Editing a minibinder against a Streptomyces WXG100 protein

Target, a WXG100 family type VII secretion target from Streptomyces: MPPQGKVKYDFAAADELSRALNQLVAKIHWLNWYRDTRSSKYFDCGQQSWRGKNHDQFVRDLNAQRRALNALAEEAASLKSQVDNATAAATAKLSANHH

Starting binder, 94 residues: MLDEFERRSKKIEEAAERRRRRRDDDDDDGDDEGRDQRLFNLIIAEVILHYADKILDLIKKFVGRFDDDVAREILRRLGRRFIEALLELLEALL

The two are predicted to dock like this:
């Protein structure tokens, strides 16, 4: 049984968290692609120019939602990076102790 | 951290429901852009909340097991930023 303290890093929890954050980032990129694909027909100028103010609000909402999705992906990536750094530090410490 | 997210997200959903009830009186105009976008936003919100529930639970578990106070505080701060970004997204979608 390892001693409590410095070498009791929970690698399983870190791996689960890192994978979940990575899956969220990938899903956000997929959602952006899917939304861009579905919304592209609404940006054709010939059919949408007569919808002025409602179209402008739709575009503003879409852009705000894209920005919010990207911001979430950035925060998820920041968390994942910090978790992975902690895992690397724990792994290096464990390897040093075994030699 | 999870309790606070639950309380704030429920307030966002309640405010969004009140707004939808007012807007639904206008939806019979045949506004395809608005209707399609609202349906799509609900799908996005459900997908994101599915991942968010798992991630928030894992953050709480992982942060609670740290021995290093500096590292724990950095992760707590990043977890708070993740929650704020998530809440801002829900506000924008709903």

The site is a long, mostly helical surface. Target Leu17, Leu21, Leu24, Leu31, Leu69, Leu72 and Leu79 form a nonpolar strip, with Tyr9 and Asp10 at one end and Tyr42 and Phe58 toward the other. The binder's second and third helices lie along it.

All structures here are predicted, and every binding outcome is computed from them rather than measured. Each variant edits the working design, the best binder so far, which is initially the starting sequence.

1. Q: With A85W, would the binder hold the target more firmly? A: No, far less firmly, the prediction says. Binder Ala85, in helix 3, sits against target Leu72 and Glu75. Tryptophan trades Leu72 for Ala71, and binder Ile48 loses target Leu31 and Leu69, suggesting that the bulky ring disturbs neighbouring packing.

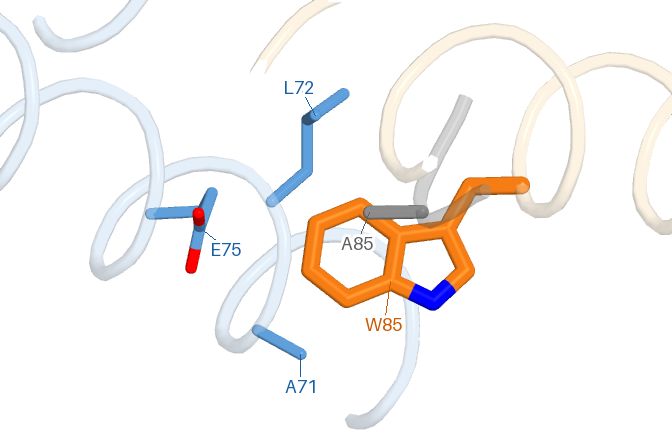
A85W with target Ala71, Leu72 and Glu75, showing the old side chain in gray, the new in orange and target residues in blue. The close-ups each come from a single predicted structure, whose polar contacts are dashed; the text follows the consensus of the predictions, so the two can differ.

2. Q: Is L78Q an edit I'd regret ordering? A: Not really; predicted binding is about unchanged. In helix 3, glutamine keeps leucine's contacts with target Leu79 and Gln82 and loses Ser78, so a long polar side chain seems acceptable. Ties, like losses, are not carried forward.

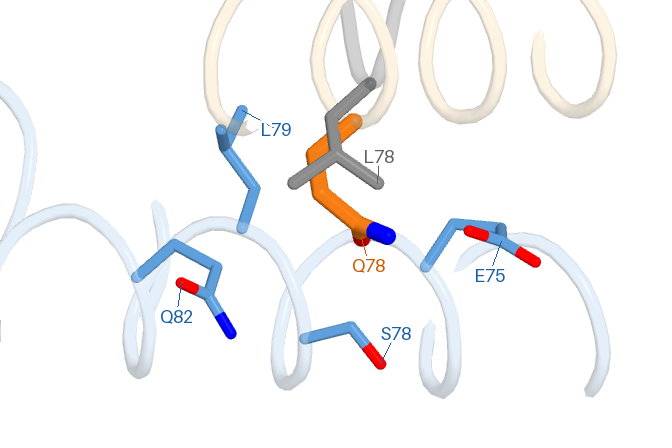
L78Q with target Ser78, Leu79 and Gln82.

3. Q: After E33L and L58I, does the binder attach better? A: No, it is predicted to attach less well. In helix 2, binder Leu33 still meets target Tyr42 and Phe58 but cannot make glutamate's hydrogen bond to His55. Binder Ile58 retains target Glu16 and Leu17, while binder Ile74 and Leu75 leave target Gln82. Either edit could be responsible.

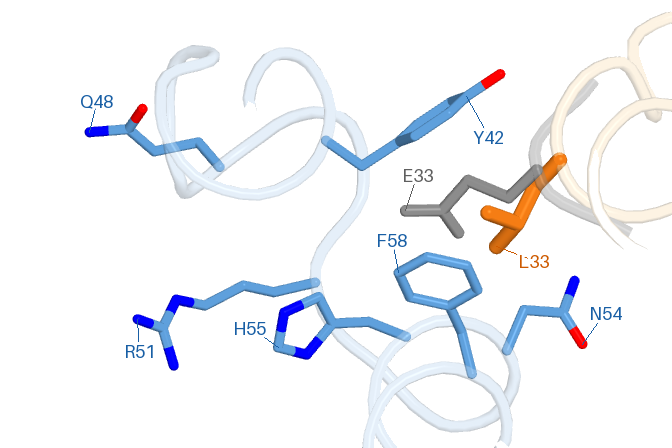
E33L with target Tyr42, His55 and Phe58.

4. Q: Could R65L and L78N give a tighter hold? A: No, the modelled hold is looser. Binder Leu65, ending helix 2, touches target Asp10 without arginine's salt bridge. Binder Asn78 keeps target Leu79 and Gln82 and now hydrogen-bonds to Ser78. The lost charge pair is a plausible cause, though it is not isolated.

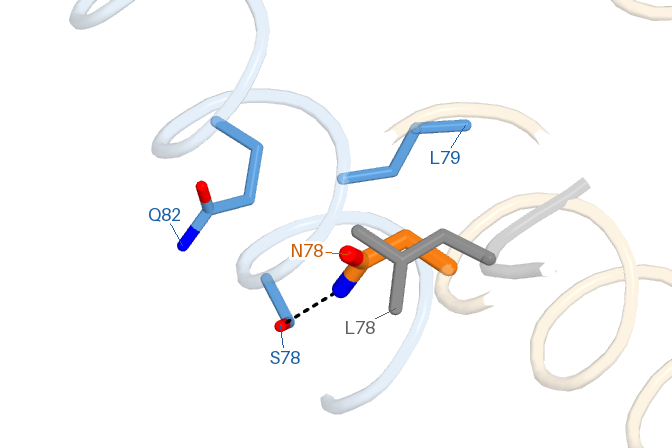
L78N with target Ser78, Leu79 and Gln82.

5. Q: Should Y51K go into affinity maturation? A: Optional; computed binding seems unaffected. At this helix 2 position, lysine loses target Gln23 but keeps Leu24 and Lys27. Its long carbon chain may partly stand in for the ring.

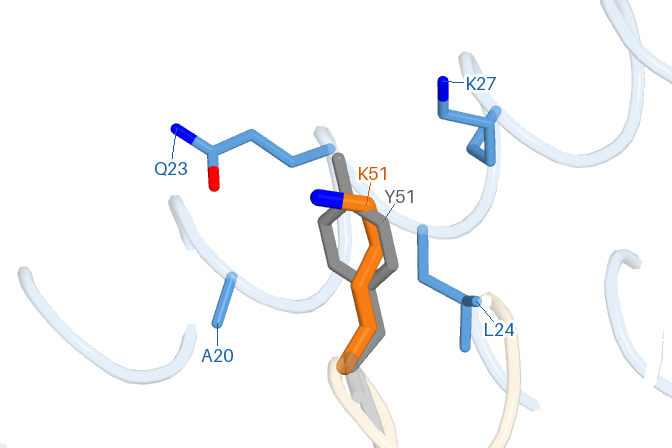
Y51K with target Gln23, Leu24 and Lys27.

6. Q: Can I order I55M without worrying about binding? A: No, binding is expected to drop sharply. Binder Ile55, in helix 2, nestles against target Ala20, Leu21 and Leu24. Methionine loses Leu24, and binder Ile48 and Ile59 lose target Leu69 and Leu17, respectively. Both side chains are nonpolar, so the branched shape probably matters.

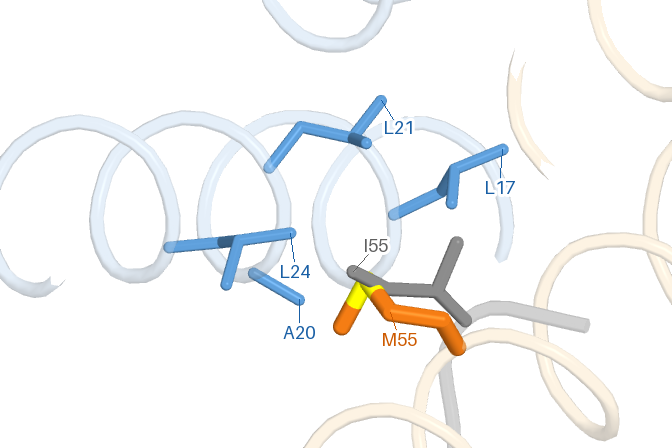
I55M with target Ala20, Leu21 and Leu24.

7. Q: With V47F and L89K, would the binder hold on more firmly? A: No, its predicted grip is much weaker. In helix 2, binder Phe47 adds target Leu24, Ile28 and Leu31 to valine's contact with Lys27, but binder Ile48 loses target Leu31 and Leu69. In helix 3, binder Lys89 keeps target Ala68 and loses Leu69. Crowding by the ring, a charge beside the nonpolar strip, or both could explain it.

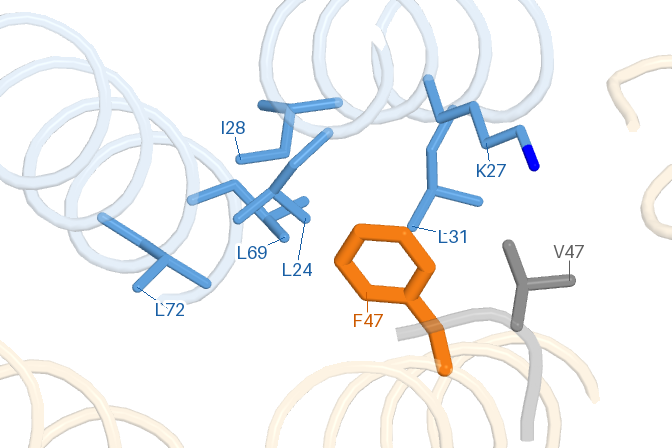
V47F with target Leu24, Lys27, Ile28 and Leu31.

8. Q: Would I regret ordering I74Y with F82I? A: Probably; predicted binding gets far worse. Both lie in helix 3. Binder Tyr74 adds a hydrogen bond to its existing partner, target Gln82. Binder Ile82 touches target Glu75 and Ala76 but misses Leu24 and Leu72, which phenylalanine reaches. That shorter reach is a likely cause, though the edits come together.

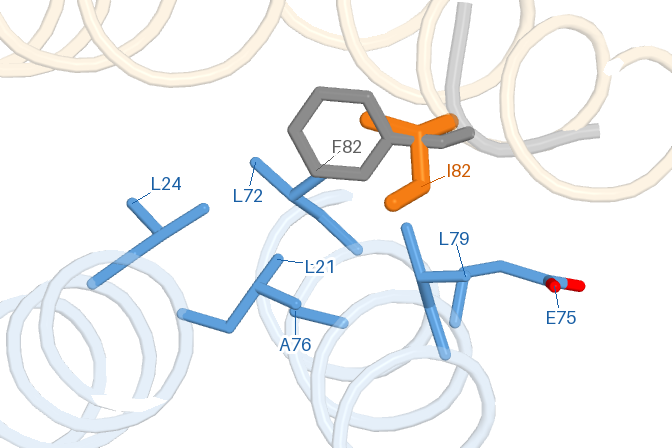
F82I with target Leu24, Leu72, Glu75 and Ala76.

9. Q: Does the binder attach better after D32E and F66N? A: No, about as before in the prediction. Binder position 32, in helix 2, goes from grazing target Tyr42 to having no lasting partner. In the loop, binder Asn66 keeps target Tyr9, loses Ala86 and hydrogen-bonds to the backbone of Asp10. The ring appears dispensable.

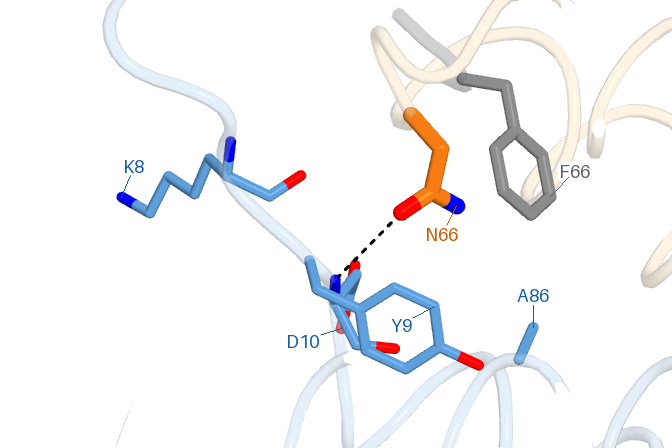
F66N with target Tyr9, Asp10 and Ala86.

10. Q: Could F66E tighten the hold? A: No, the computed hold stays similar. Glutamate only brushes target Tyr9 and loses Ala86, again suggesting that phenylalanine's packing here contributes little.

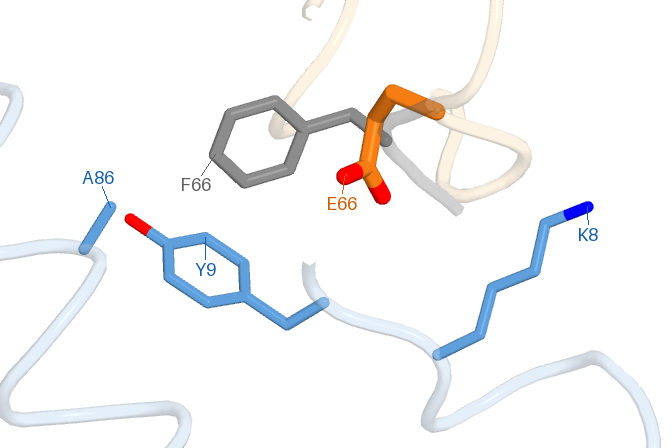
F66E with target Lys8, Tyr9 and Ala86.

11. Q: Does L93Q belong in affinity maturation? A: No; it seems to undermine predicted binding. Near the end of helix 3, packing against target Gln65 gives way to a hydrogen bond, while binder Ala92 loses both its packing and its backbone hydrogen bond to that residue. The new bond apparently fails to repay these losses.

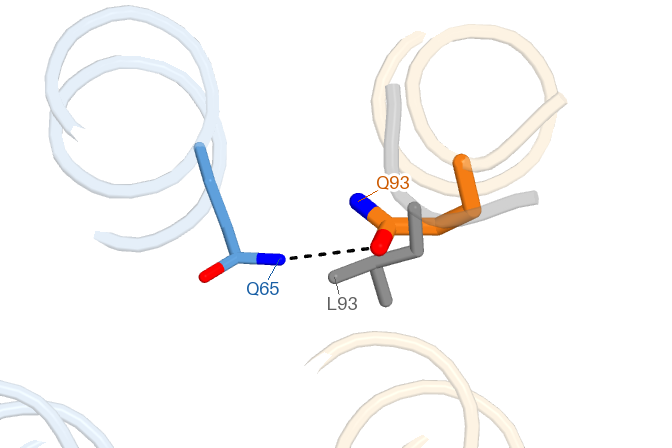
L93Q with target Gln65.

12. Q: Can I order Q37F without worrying about binding? A: Yes, binding is expected to improve. Binder Gln37, in helix 2, touches target Phe58; phenylalanine also reaches Asp61 and Leu62. The ring probably buries more of this partly nonpolar patch, outweighing the hydrogen bonds lost from binder Glu33 and Asp36 to target His55 and Tyr42. This variant becomes the working design.

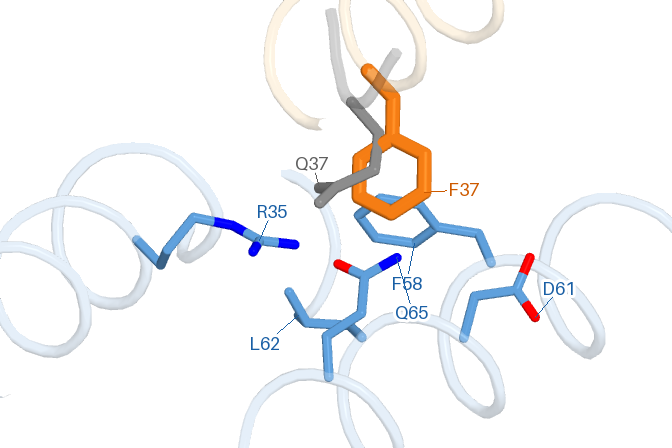
Q37F with target Phe58, Asp61 and Leu62.

13. Q: With F62V and F66T, would the binder hold on more firmly? A: Yes, more firmly, as modelled. Late in helix 2, binder Val62 keeps target Ala13, Ala14 and Leu17 but releases Tyr9. Binder Thr66 keeps target Tyr9 and loses Ala86. Binder Leu58 and Leu75 gain target Ala13 and Val83, respectively, so smaller side chains may let the helices settle closer. Neither edit earns the credit alone, and both join Q37F in the working design.

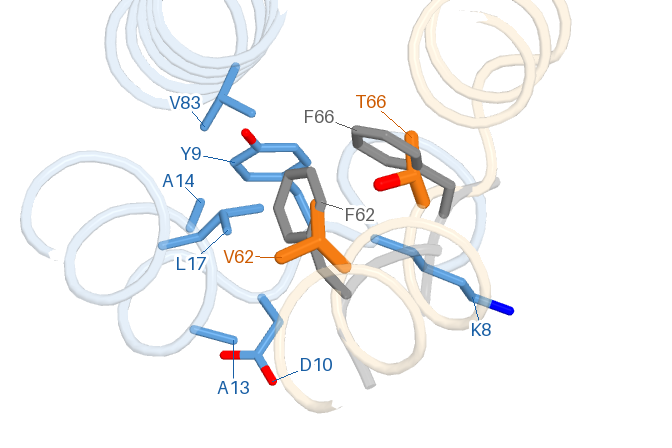
F62V and F66T with target Tyr9, Ala13, Ala14 and Leu17.

14. Q: Are G34D and L89A edits I'd regret? A: Not really; predicted binding hardly moves. Binder position 34, in helix 2, loses a faint contact with target Trp50. Binder Ala89 keeps target Ala68 and exchanges Leu69 for Leu72, so a large side chain seems unnecessary there.

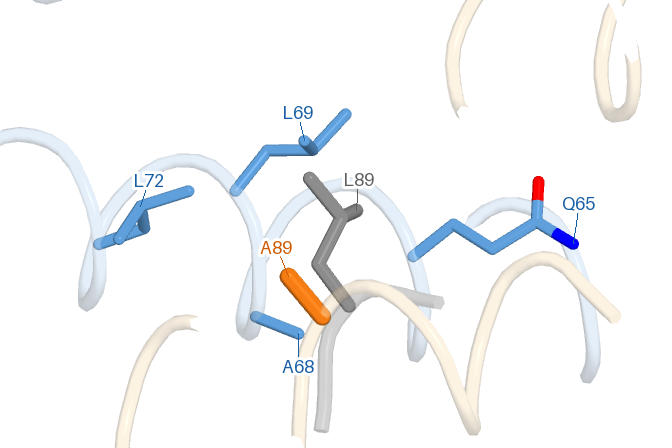
L89A with target Ala68, Leu69 and Leu72.

15. Q: After Y51L and F82T, does the binder attach better? A: No, it is computed to attach less well. Binder Leu51 loses target Gln23 and Lys27 and merely skims Leu24. Binder Thr82 loses target Leu24 and only grazes Leu72, Glu75, Ala76 and Leu79. Thinner packing at either position could account for the drop.

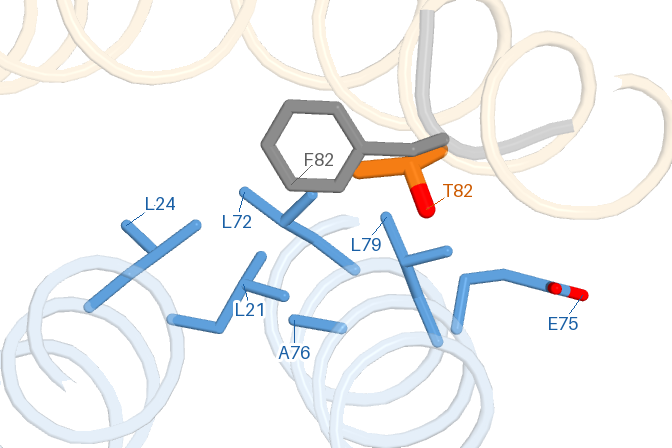
F82T with target Leu24, Leu72, Ala76 and Leu79.

16. Q: Could F37M and L75T give a tighter hold? A: No, the predicted hold stays similar. Binder Phe37 in the working design meets target Phe43, Phe58 and Asp61; methionine swaps Phe43 for Leu62 and seems an adequate nonpolar substitute. In helix 3, binder Thr75 replaces packing against target Gln82 and Val83 with a hydrogen bond to Gln82.

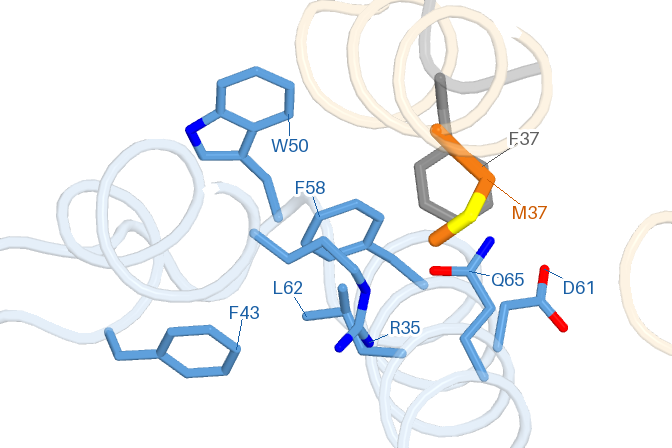
F37M with target Phe43, Phe58, Asp61 and Leu62.

17. Q: Should F37D and R65K go into affinity maturation? A: No; together they weaken modelled binding. Binder Asp37 gains a salt bridge to target Arg35 and keeps Phe58, but loses Phe43 and Asp61. Binder Lys65 touches target Tyr9 and Asp10 and makes a backbone hydrogen bond with Tyr9, but lacks arginine's salt bridge. Either loss may outweigh the new polar contacts.

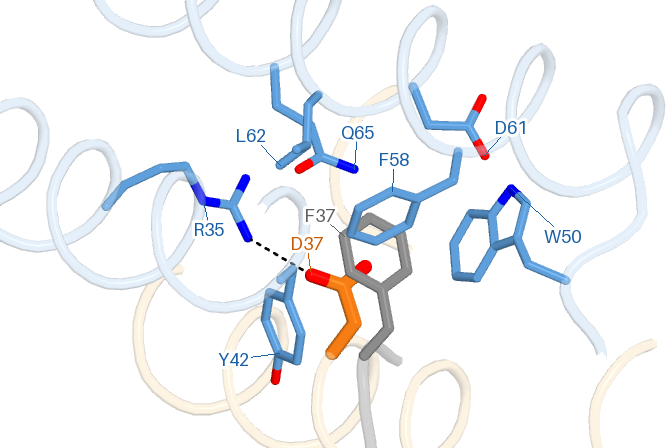
F37D with target Arg35, Phe58 and Asp61.

18. Q: Can I order N41H with F82I without worrying? A: No, predicted binding drops. Binder position 41, in helix 2, moves its hydrogen bond from target Arg35 to Gln65. Binder Ile82 again misses target Leu24 and Leu72, which strengthens the case for the ring without clearing N41H.

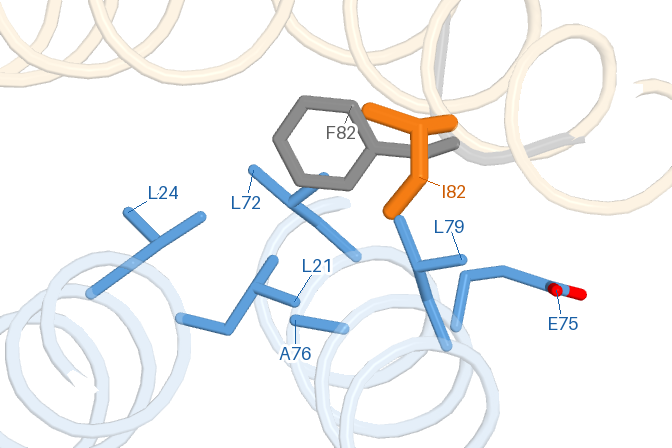
F82I with target Leu24, Leu72, Glu75 and Ala76.

19. Q: With K54R, would the binder hold on more firmly? A: No, about as firmly as before, by prediction. In helix 2, arginine turns lysine's contact with target Glu16 into a salt bridge. Competition from water may limit its value, but the contacts alone do not explain the tie.

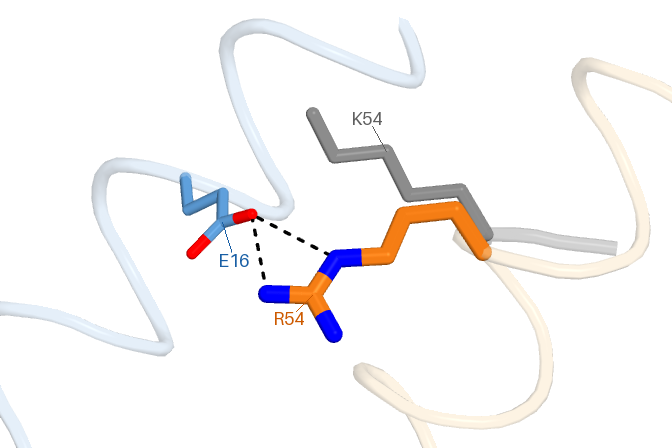
K54R with target Glu16.

The best design overall is variant 13, which carries Q37F, F62V and F66T. It is predicted to bind better than the start, and its interface is modelled with confidence.

Final binder: MLDEFERRSKKIEEAAERRRRRRDDDDDDGDDEGRDFRLFNLIIAEVILHYADKILDLIKKVVGRTDDDVAREILRRLGRRFIEALLELLEALL

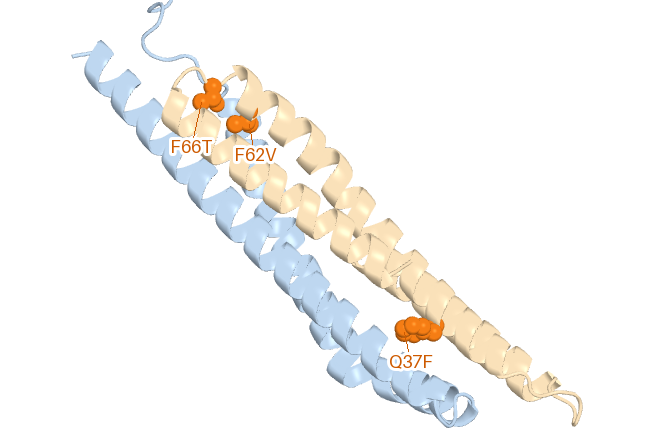
The final complex, with the target pale blue, the binder pale orange and the side chains changed by Q37F, F62V and F66T as orange spheres.

What does this target want? The predictions favor closely fitted nonpolar side chains along its leucine strip. On the binder, that means branched Ile55 and small Ala85, each supported by a single edit, and probably aromatic Phe82, whose replacements all fare worse but always accompany another edit. They also favor a large nonpolar residue at binder position 37 against target Phe58, binder Leu93 against target Gln65, and the smaller binder pair Val62 and Thr66. Binder Arg65 seems worth keeping for its salt bridge to target Asp10, although that evidence also comes from paired edits.

The predictions tolerate Lys51, Arg54, Gln78, Ala89 and several polar residues at position 66 of the binder. They argue against bulk at 85, methionine at 55 and the combination of Phe47 with Lys89. They also discourage trading packing for a new hydrogen bond or salt bridge, an exchange that never improves predicted binding in these variants.